Engineer: The target is a DUF6966 domain-containing protein from Actinomycetes, with this sequence: MASDPIGELATDIDALLALFERVDEQHWARWARAVRTDIANGDAHCLSRILGVYGGPGSFNDLVIHPMNGHAVNPDDVANANQQLDSLRTRIHQTACDFQHQLRG

The starting minibinder is: MRPIFFANRNFPYFDPEIIEEMFKELARDLGLDEDIELTEEDLDEISSFLESIEEDLEGAEEVDEEAEFIFNRIFLSVLYRIIRRYLRRR

Here is the predicted structure of the unmutated complex.
């Protein structure tokens, strides 16, 4: 795969947005839209906005997709939705960290 | 069903039976076997979190819907972290 961290972030954020809209996750969808706007504007602030939500209780890493959290998802689909979320969360974090390191160094 | 409910109560109510049911339901929905028994360490982690919420709310006259939503999301995240540990071992 060609090394294109901005393109990879855009793709993963778009997939994350589609997931959040599908399950009615409004809070993190707003964050994802802000990130997507930063990316579209070529604004490196996207990295700060992304990395700033990884950590602590109540952070993006703590999100679980489930009807008990108000998500529009059938119980049978919960596992797949969270597997997709976990995959995207991990990839986005790694890409953002790698890109930030490249810019600093 | 909510693990922490504040139906106009000044103090959150923690029913161990409801918590166990919520854990089993969440674990099953996330693909973990329903037969997992919570260890004493797992139960201590849950209890410590619930006590911290109770302490934070001590003296509060009423908990609004926004605070209730946030506390329940954080509580479910605690259960999810426990479930993820078991999922990663399989």
């Amino acid at each position: 795969m060609a090394s294109d961290p901005i393109g990879e972030l855009a793709t993963d954020i778009d997939a994350l947005l589609a997931l959040f809209e599908r399950v009615d996750e409004q809070h993190w969808a707003r964050w994802a839209r802000a990130v997507r706007t930063d990316i579209a504007n070529g604004d490196a602030h996207c990295l700060s906005r992304i990395l700033g939500v990884y950590g602590g209780p109540g952070s993006f890493n703590d999100l679980v997709i489930h009807p008990m959290n108000g998500h529009a998802v059938n119980p049978d689909d919960v596992a797949n939705a969270n597997q997709q979320l976990d995959s995207l969360r991990t990839r986005i974090h790694q890409t953002a960290c790698d890109f930030q390191h490249q810019l600093r160094g | 069903m909510r693990p922490i409910f504040f139906a106009n109560r000044n103090f959150p109510y923690f029913d161990p039976e409801i918590i166990e049911e919520m854990f089993k339901e969440l674990a099953r929905d996330l693909g973990l076997d329903e037969d997992i028994e919570l260890t004493e360490e797992d139960l201590d982690e849950i209890s410590s979190f619930l006590e911290s919420i109770e302490e934070d709310l001590e003296g509060a006259e009423e908990v609004d819907e926004e605070a209730e939503f946030i506390f329940n999301r954080i509580f479910l995240s605690v259960l999810y972290r426990i479930i993820r540990r078991y999922l990663r071992r399989r």

Analyst: Every structure here is computed rather than measured, and so is every gain, loss or lack of change in binding.

Engineer: Does swapping the binder's Glu25 to Ile weaken the predicted interaction?

Analyst: No, it is predicted to tighten greatly. Glu25, in the binder's first helix, has no steady partner, whereas Ile rests against the target's Met68. A greasy side chain probably suits that methionine better than a charged one. In the binder's third helix, Asn72 gains a hydrogen bond to the Met68 backbone and Arg84 a salt bridge to target Asp62, while Tyr80 loses its hydrogen bond to target Asp86. This mutant becomes the running best.

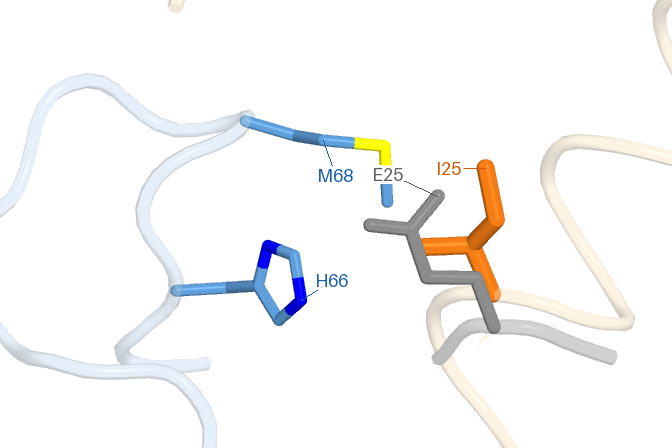
Binder Glu25 to Ile near target His66 and Met68, with the old side chain gray, the new one orange and target residues blue. Throughout, dashed lines are the polar contacts of just the one model drawn; some don't hold up in repeat predictions, and the text doesn't count them.

Engineer: Which way does binding move with Met1 to Phe, Asp29 to Asn and Tyr80 to Phe in the binder?

Analyst: Sharply downward in the prediction, with no reliable placement on the target. In the running best, Met1 only grazes target Pro67, and Tyr80 lies against Leu63 and Val64. Asp29, in the first helix, hydrogen-bonds to target His66 and nestles against Pro75 and Val78. Removing its charge may weaken that hydrogen bond, but the swaps cannot be judged separately.

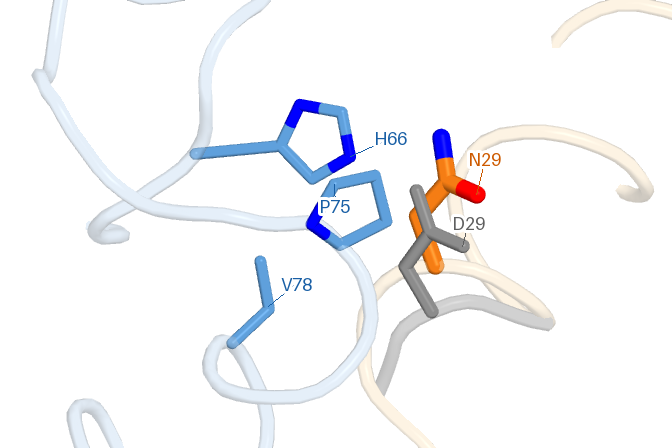
Binder Asp29 to Asn, overlaid on the earlier pose, with target His66, Pro75 and Val78.

Engineer: With binder Leu30 to Tyr, is binding more or less avid than in the running best?

Analyst: Far less avid, as modelled. Leu30, in the first helix, fits against the target's Val64, Val78 and Asn82, and with Tyr no convincing complex emerges. The larger, rigid ring and its polar hydroxyl probably cannot fit where leucine does.

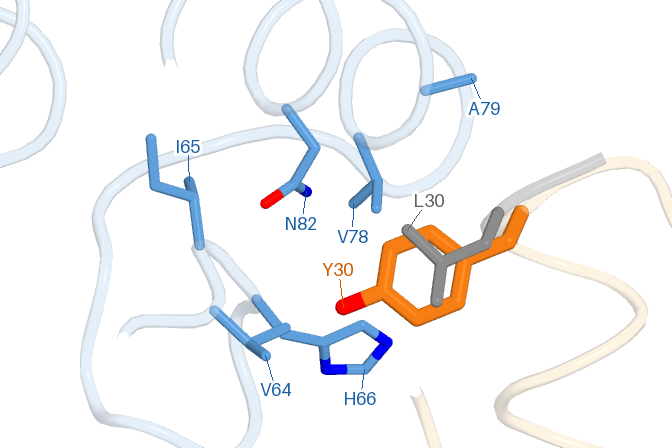
Binder Leu30 to Tyr among target Val64, His66, Val78 and Asn82.

Engineer: Good or bad for binding: Arg9 to Lys, Ile74 to Met and Ser77 to Ala in the binder?

Analyst: Good, by the prediction, and all three carry forward. Loop position 9 has no steady contact either way. In the third helix, Ile74 brushes target Gly58 while Met finds no steady partner, and Ala77 sits against target Asp62 just as Ser did. The contacts don't explain the gain, though alanine's greater preference for helices could contribute.

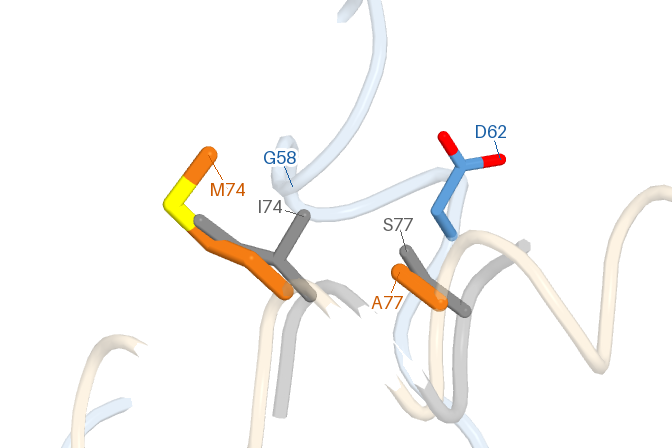
Binder Ser77 to Ala and Ile74 to Met, with target Gly58 and Asp62.

Engineer: Do the binder swaps Ile25 to Ala, Leu26 to Met and Arg73 to Lys weaken the interaction?

Analyst: Yes, severely in the prediction, and the pose becomes uncertain. In the running best, Ile25 and Leu26 cover target Met68, Leu26 also meets His66, and Arg73 in the third helix forms a salt bridge with the target's Glu25. Ala offers less nonpolar surface, Met is more flexible than Leu, and Lys keeps the charge but changes its geometry. Any of these could matter.

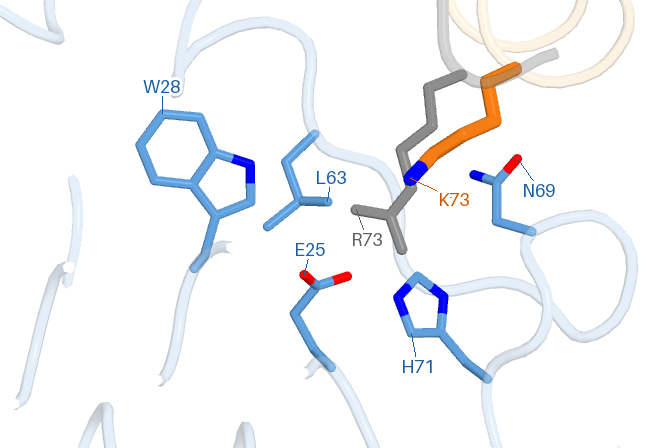
Binder Arg73 to Lys, with target Glu25, Trp28, Leu63, Asn69 and His71.

Engineer: What is the direction of any change with binder Arg73 to Gly and Arg89 to Ala?

Analyst: Computed binding falls steeply. Position 89 has no steady contact before or after. Gly73 gives up the salt bridge to target Glu25 and only skims Asp62 and Asn69. Binder Leu30, Tyr80 and Arg81 also lose packing against target Val64, Leu63 and Asp62 respectively, although Tyr80 regains its bond to Asp86. Glycine likely leaves a gap and loosens the helix.

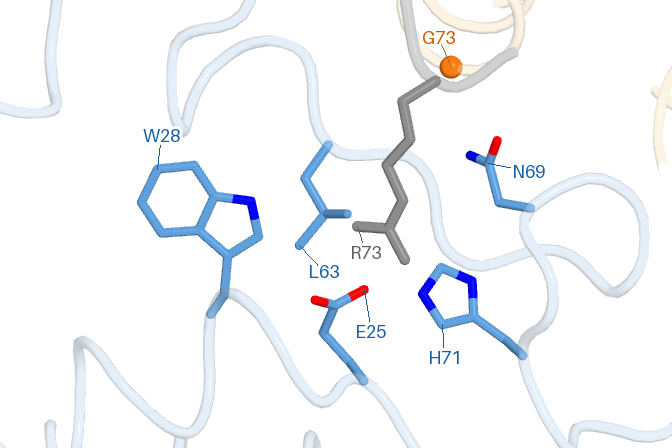
Binder Arg73 to Gly beside target Glu25, Trp28, Leu63 and Asn69.

Engineer: Would the binder hold on more or less avidly with Ile19 to Thr, Arg73 to Met and Arg84 to Lys?

Analyst: More avidly, the prediction says, making this the running best. Met73 trades the salt bridge for packing against target Trp28, Gly58, Asp62 and Leu63, which suggests that a flexible nonpolar chain suits this spot. Lys84 barely reaches target Asp86, giving up Arg's bonds to Asp62 and the Asn61 backbone but also its closeness to the like-charged target Arg89. Position 19 has no steady contact either way.

The pose shifts too. Binder Phe69 now meets target His27 and Trp28, and Met74 meets Pro57, while binder Leu26, Leu30 and Tyr80 slip off Met68, Val64 and Leu63 respectively. The gain belongs to the swaps as a set.

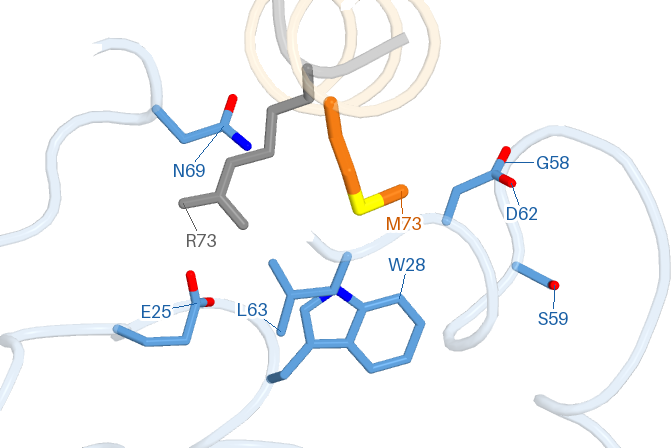
Binder Arg73 to Met, with target Glu25, Trp28, Gly58, Asp62 and Leu63.

Engineer: Are binder Asp29 to Val, Ile70 to Asn and Met74 to Tyr good or bad together?

Analyst: Very bad in the prediction, which yields no dependable pose. Val cannot make Asp29's hydrogen bond to target His66. Tyr puts a bulky ring where Met74 lies against target Pro57 and Gly58, and Asn makes position 70, which lightly touches His27 and Gly58, polar. Losing the hydrogen bond is one plausible cause among several.

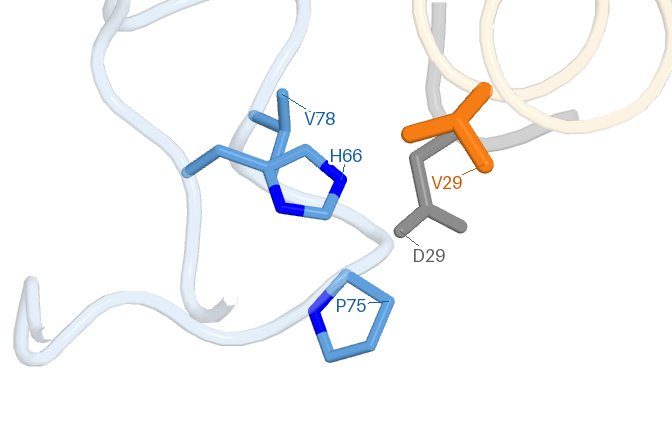
Binder Asp29 to Val near target His66, Pro75 and Val78.

Engineer: Is the interaction weakened by binder Ile25 to Ser, Leu26 to Val and Met73 to Tyr?

Analyst: Yes, it is predicted to weaken. Ser25 lets go of target Met68, and the shorter Val26 only grazes His66 and Met68. Tyr73 hydrogen-bonds to target Trp28 and the backbones of Ser59 and Leu63, and binder Leu76 gains contact with Val64 and His66. However, binder Phe69 leaves His27 and Trp28, and Asp29 leaves Pro75. The new bonds apparently do not repay the lost packing.

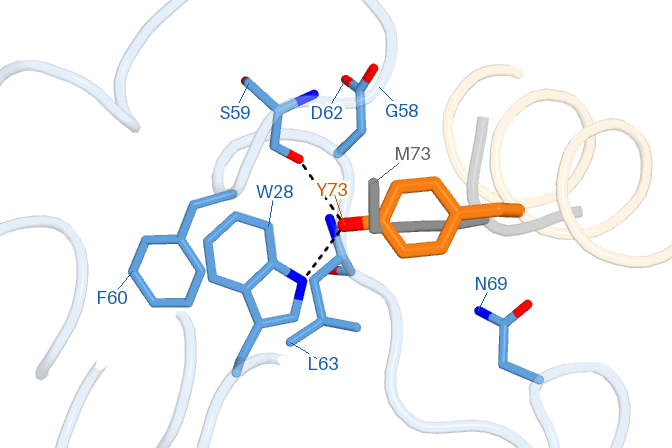
Binder Met73 to Tyr, with target Trp28, Gly58, Ser59, Asp62 and Leu63.

Engineer: Up or down for the mutant with binder Glu66 to Asp, Phe69 to Glu and Ile70 to Val?

Analyst: A long way down, as computed. All three lie in the third helix. Glu66 reaches target His27, but the shorter Asp does not. Phe69 lies against His27 and Trp28, whereas Glu has no steady partner, and Val70 keeps only a faint touch on Gly58. Binder Met73 also loses Trp28, and Ile25 loses Met68. The target's aromatic pair probably favors a ring over a carboxylate, though that swap isn't isolated.

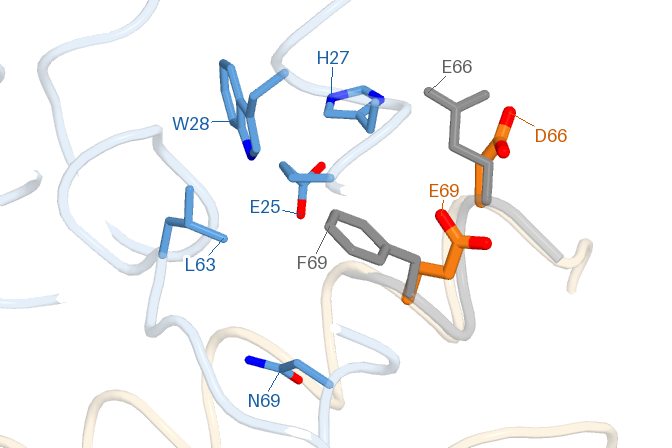
Binder Phe69 to Glu and Glu66 to Asp, with target Glu25, His27 and Trp28.

Engineer: How avidly does a mutant with binder Leu26 to Arg, Met74 to Leu and Leu76 to Glu bind, compared with the running best?

Analyst: Much less avidly by prediction, with no trustworthy arrangement of the complex. Leu26 normally rests on target His66, and Leu76, in the third helix, on Met68 and Asn69. Putting charges at both packing positions is likely costly. Leu74 may also fit target Pro57 and Gly58 less well than unbranched Met.

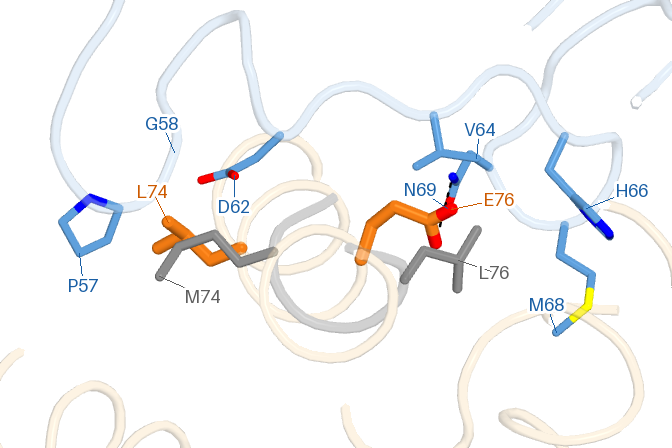
Binder Leu76 to Glu and Met74 to Leu, with target Pro57, Gly58, Met68 and Asn69.

Engineer: Good or bad: Ile25 to Leu, Leu26 to Phe and Leu76 to Tyr in the binder?

Analyst: Predicted to be very bad. Leu25 and Phe26 now each touch both target His66 and Met68. Tyr76 keeps Met68 and Asn69, adds Val64 and hydrogen-bonds to the Met68 backbone. The only lost contact is binder Phe69 with target Trp28, so the contacts hardly explain so large a drop. The added bulk may keep the binder from seating well.

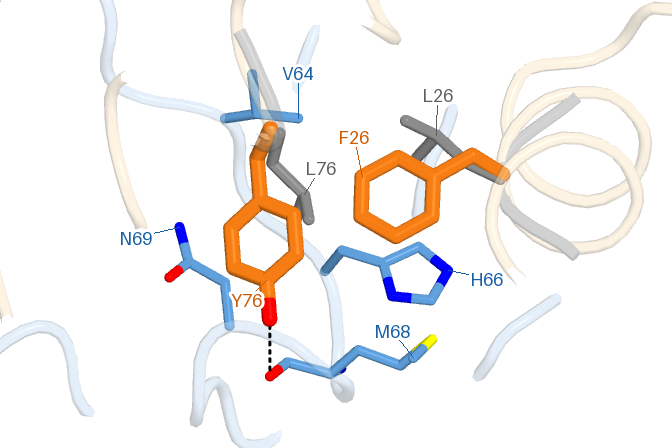
Binder Leu76 to Tyr and Leu26 to Phe, with target Val64, His66, Met68 and Asn69.

Engineer: Does binder Ala67 to Val weaken the interaction?

Analyst: No, predicted binding is essentially unaffected. Neither side chain makes steady contact with the target from this part of the third helix, which probably explains the indifference. The running best keeps Ala.

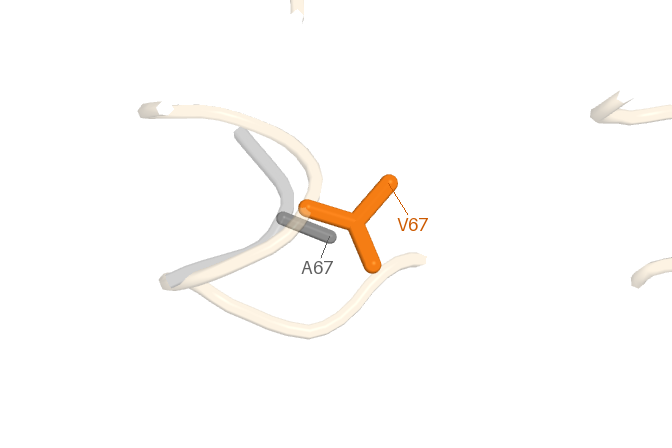
Binder Ala67 to Val, with no target residue near enough to draw.

Engineer: In which direction do binder Ile70 to Arg, Met73 to Arg and Ile83 to Val take binding?

Analyst: Downward, in the model. Arg70 loses Ile's light touch on target His27 and Gly58, and position 83 has no steady partner either way. Arg73 restores the salt bridge to target Glu25 but abandons Met's packing, and binder Phe69 again comes off His27 and Trp28. This supports the idea that filling the space beside Trp28 is worth more than the charge pair, although the other swaps may contribute.

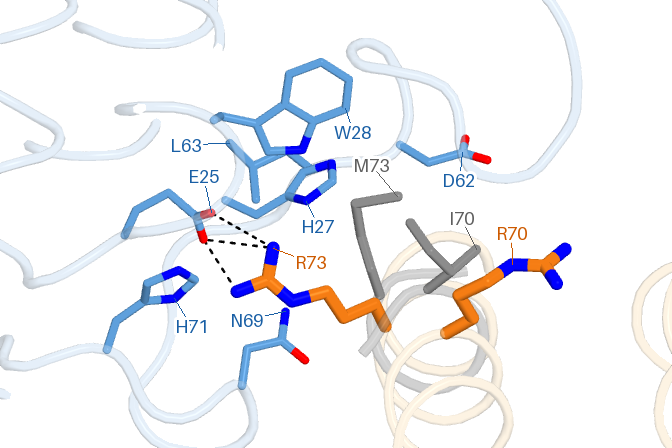
Binder Met73 to Arg and Ile70 to Arg, with target Glu25, His27, Trp28 and Leu63.

Engineer: More or less avid with binder Asp29 to Met, Asn72 to Tyr and Ala77 to Val?

Analyst: Far less avid, as predicted, and the binder's position is left in doubt. Met29 cannot reproduce Asp's hydrogen bond to target His66. Tyr adds bulk where Asn72 just brushes target Asn69, and branched Val may crowd target Asp62 where Ala77 fits. Replacing Asp29 again accompanies a large loss, but again alongside other swaps.

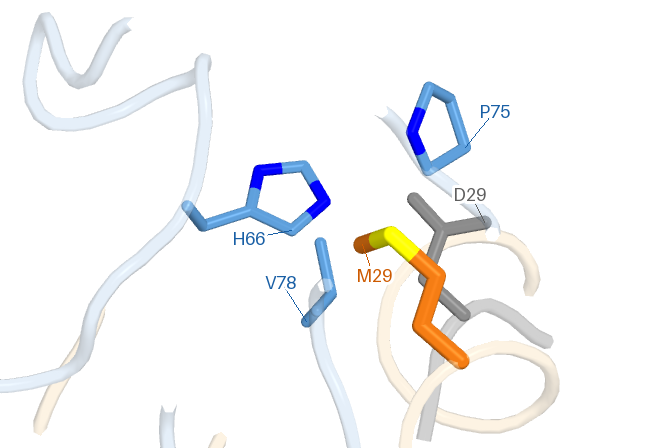
Binder Asp29 to Met, superimposed on the earlier pose, with target His66, Pro75 and Val78.

Engineer: Are binder Leu76 to Val and Lys84 to Met good or bad for binding?

Analyst: Good, according to the prediction, and both are kept. Val76 retains target Met68 and Asn69 and adds Val64, while Met84 drops Lys's faint contact with target Asp86. Binder Leu26 returns to Met68 and Arg81 forms a salt bridge with Asp62, though Tyr80 loses its hydrogen bond to Asp86. The smaller Val may let the helices settle more snugly, but neither swap is isolated.

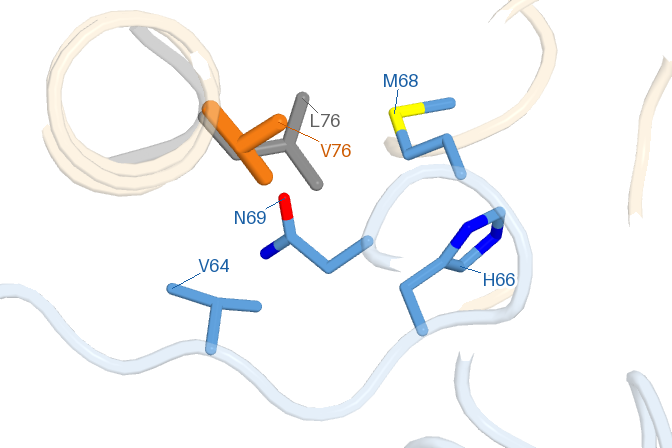
Binder Leu76 to Val, with target Val64, His66, Met68 and Asn69.

Engineer: Which design is best overall?

Analyst: That last mutant, which has a confidently modelled interface and is predicted to bind far better than the start. It carries Lys9, Thr19, Ile25, Met73, Met74, Val76, Ala77 and Met84, and reads: MRPIFFANKNFPYFDPEITEEMFKILARDLGLDEDIELTEEDLDEISSFLESIEEDLEGAEEVDEEAEFIFNMMFVAVLYRIIMRYLRRR

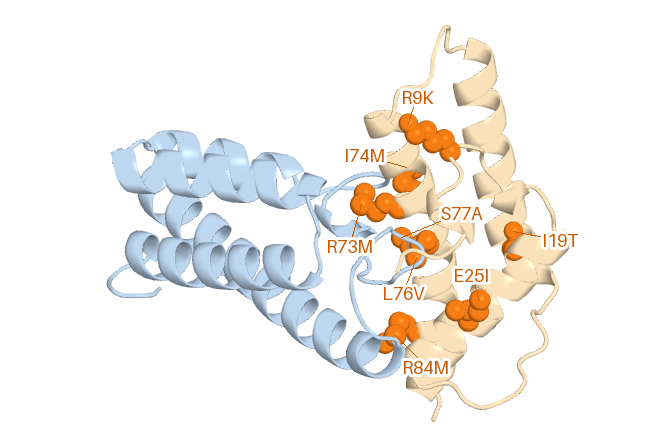
The final complex, with the target pale blue, the binder pale orange and side chains that differ from the start as orange spheres.

Engineer: What does this target want from a binder?

Analyst: The predictions favor close, mostly nonpolar packing from two helices. Around target Met68, they favor binder Met22, Ile25 and Leu26 from the first helix and a compact Val76 from the third. They favor aromatic Phe69 against target His27 and Trp28, flexible Met73 between Trp28 and Leu63, Met74 over Pro57 and Gly58, small Ala77 against Asp62, and Tyr80 on Val64. The favored polar anchors are binder Asp29 with target His66, binder Glu66 with target His27 and Arg30, and binder Arg81 with target Asp62.

They disfavor Tyr at binder position 30 and, on evidence from combined swaps, replacing Asp29, shrinking Ile25, putting Gly at 73, placing charges at 26, 69 or 76, and adding large rings at 26 and 76. Extra hydrogen bonds are not expected to help when they come at the cost of a snug fit.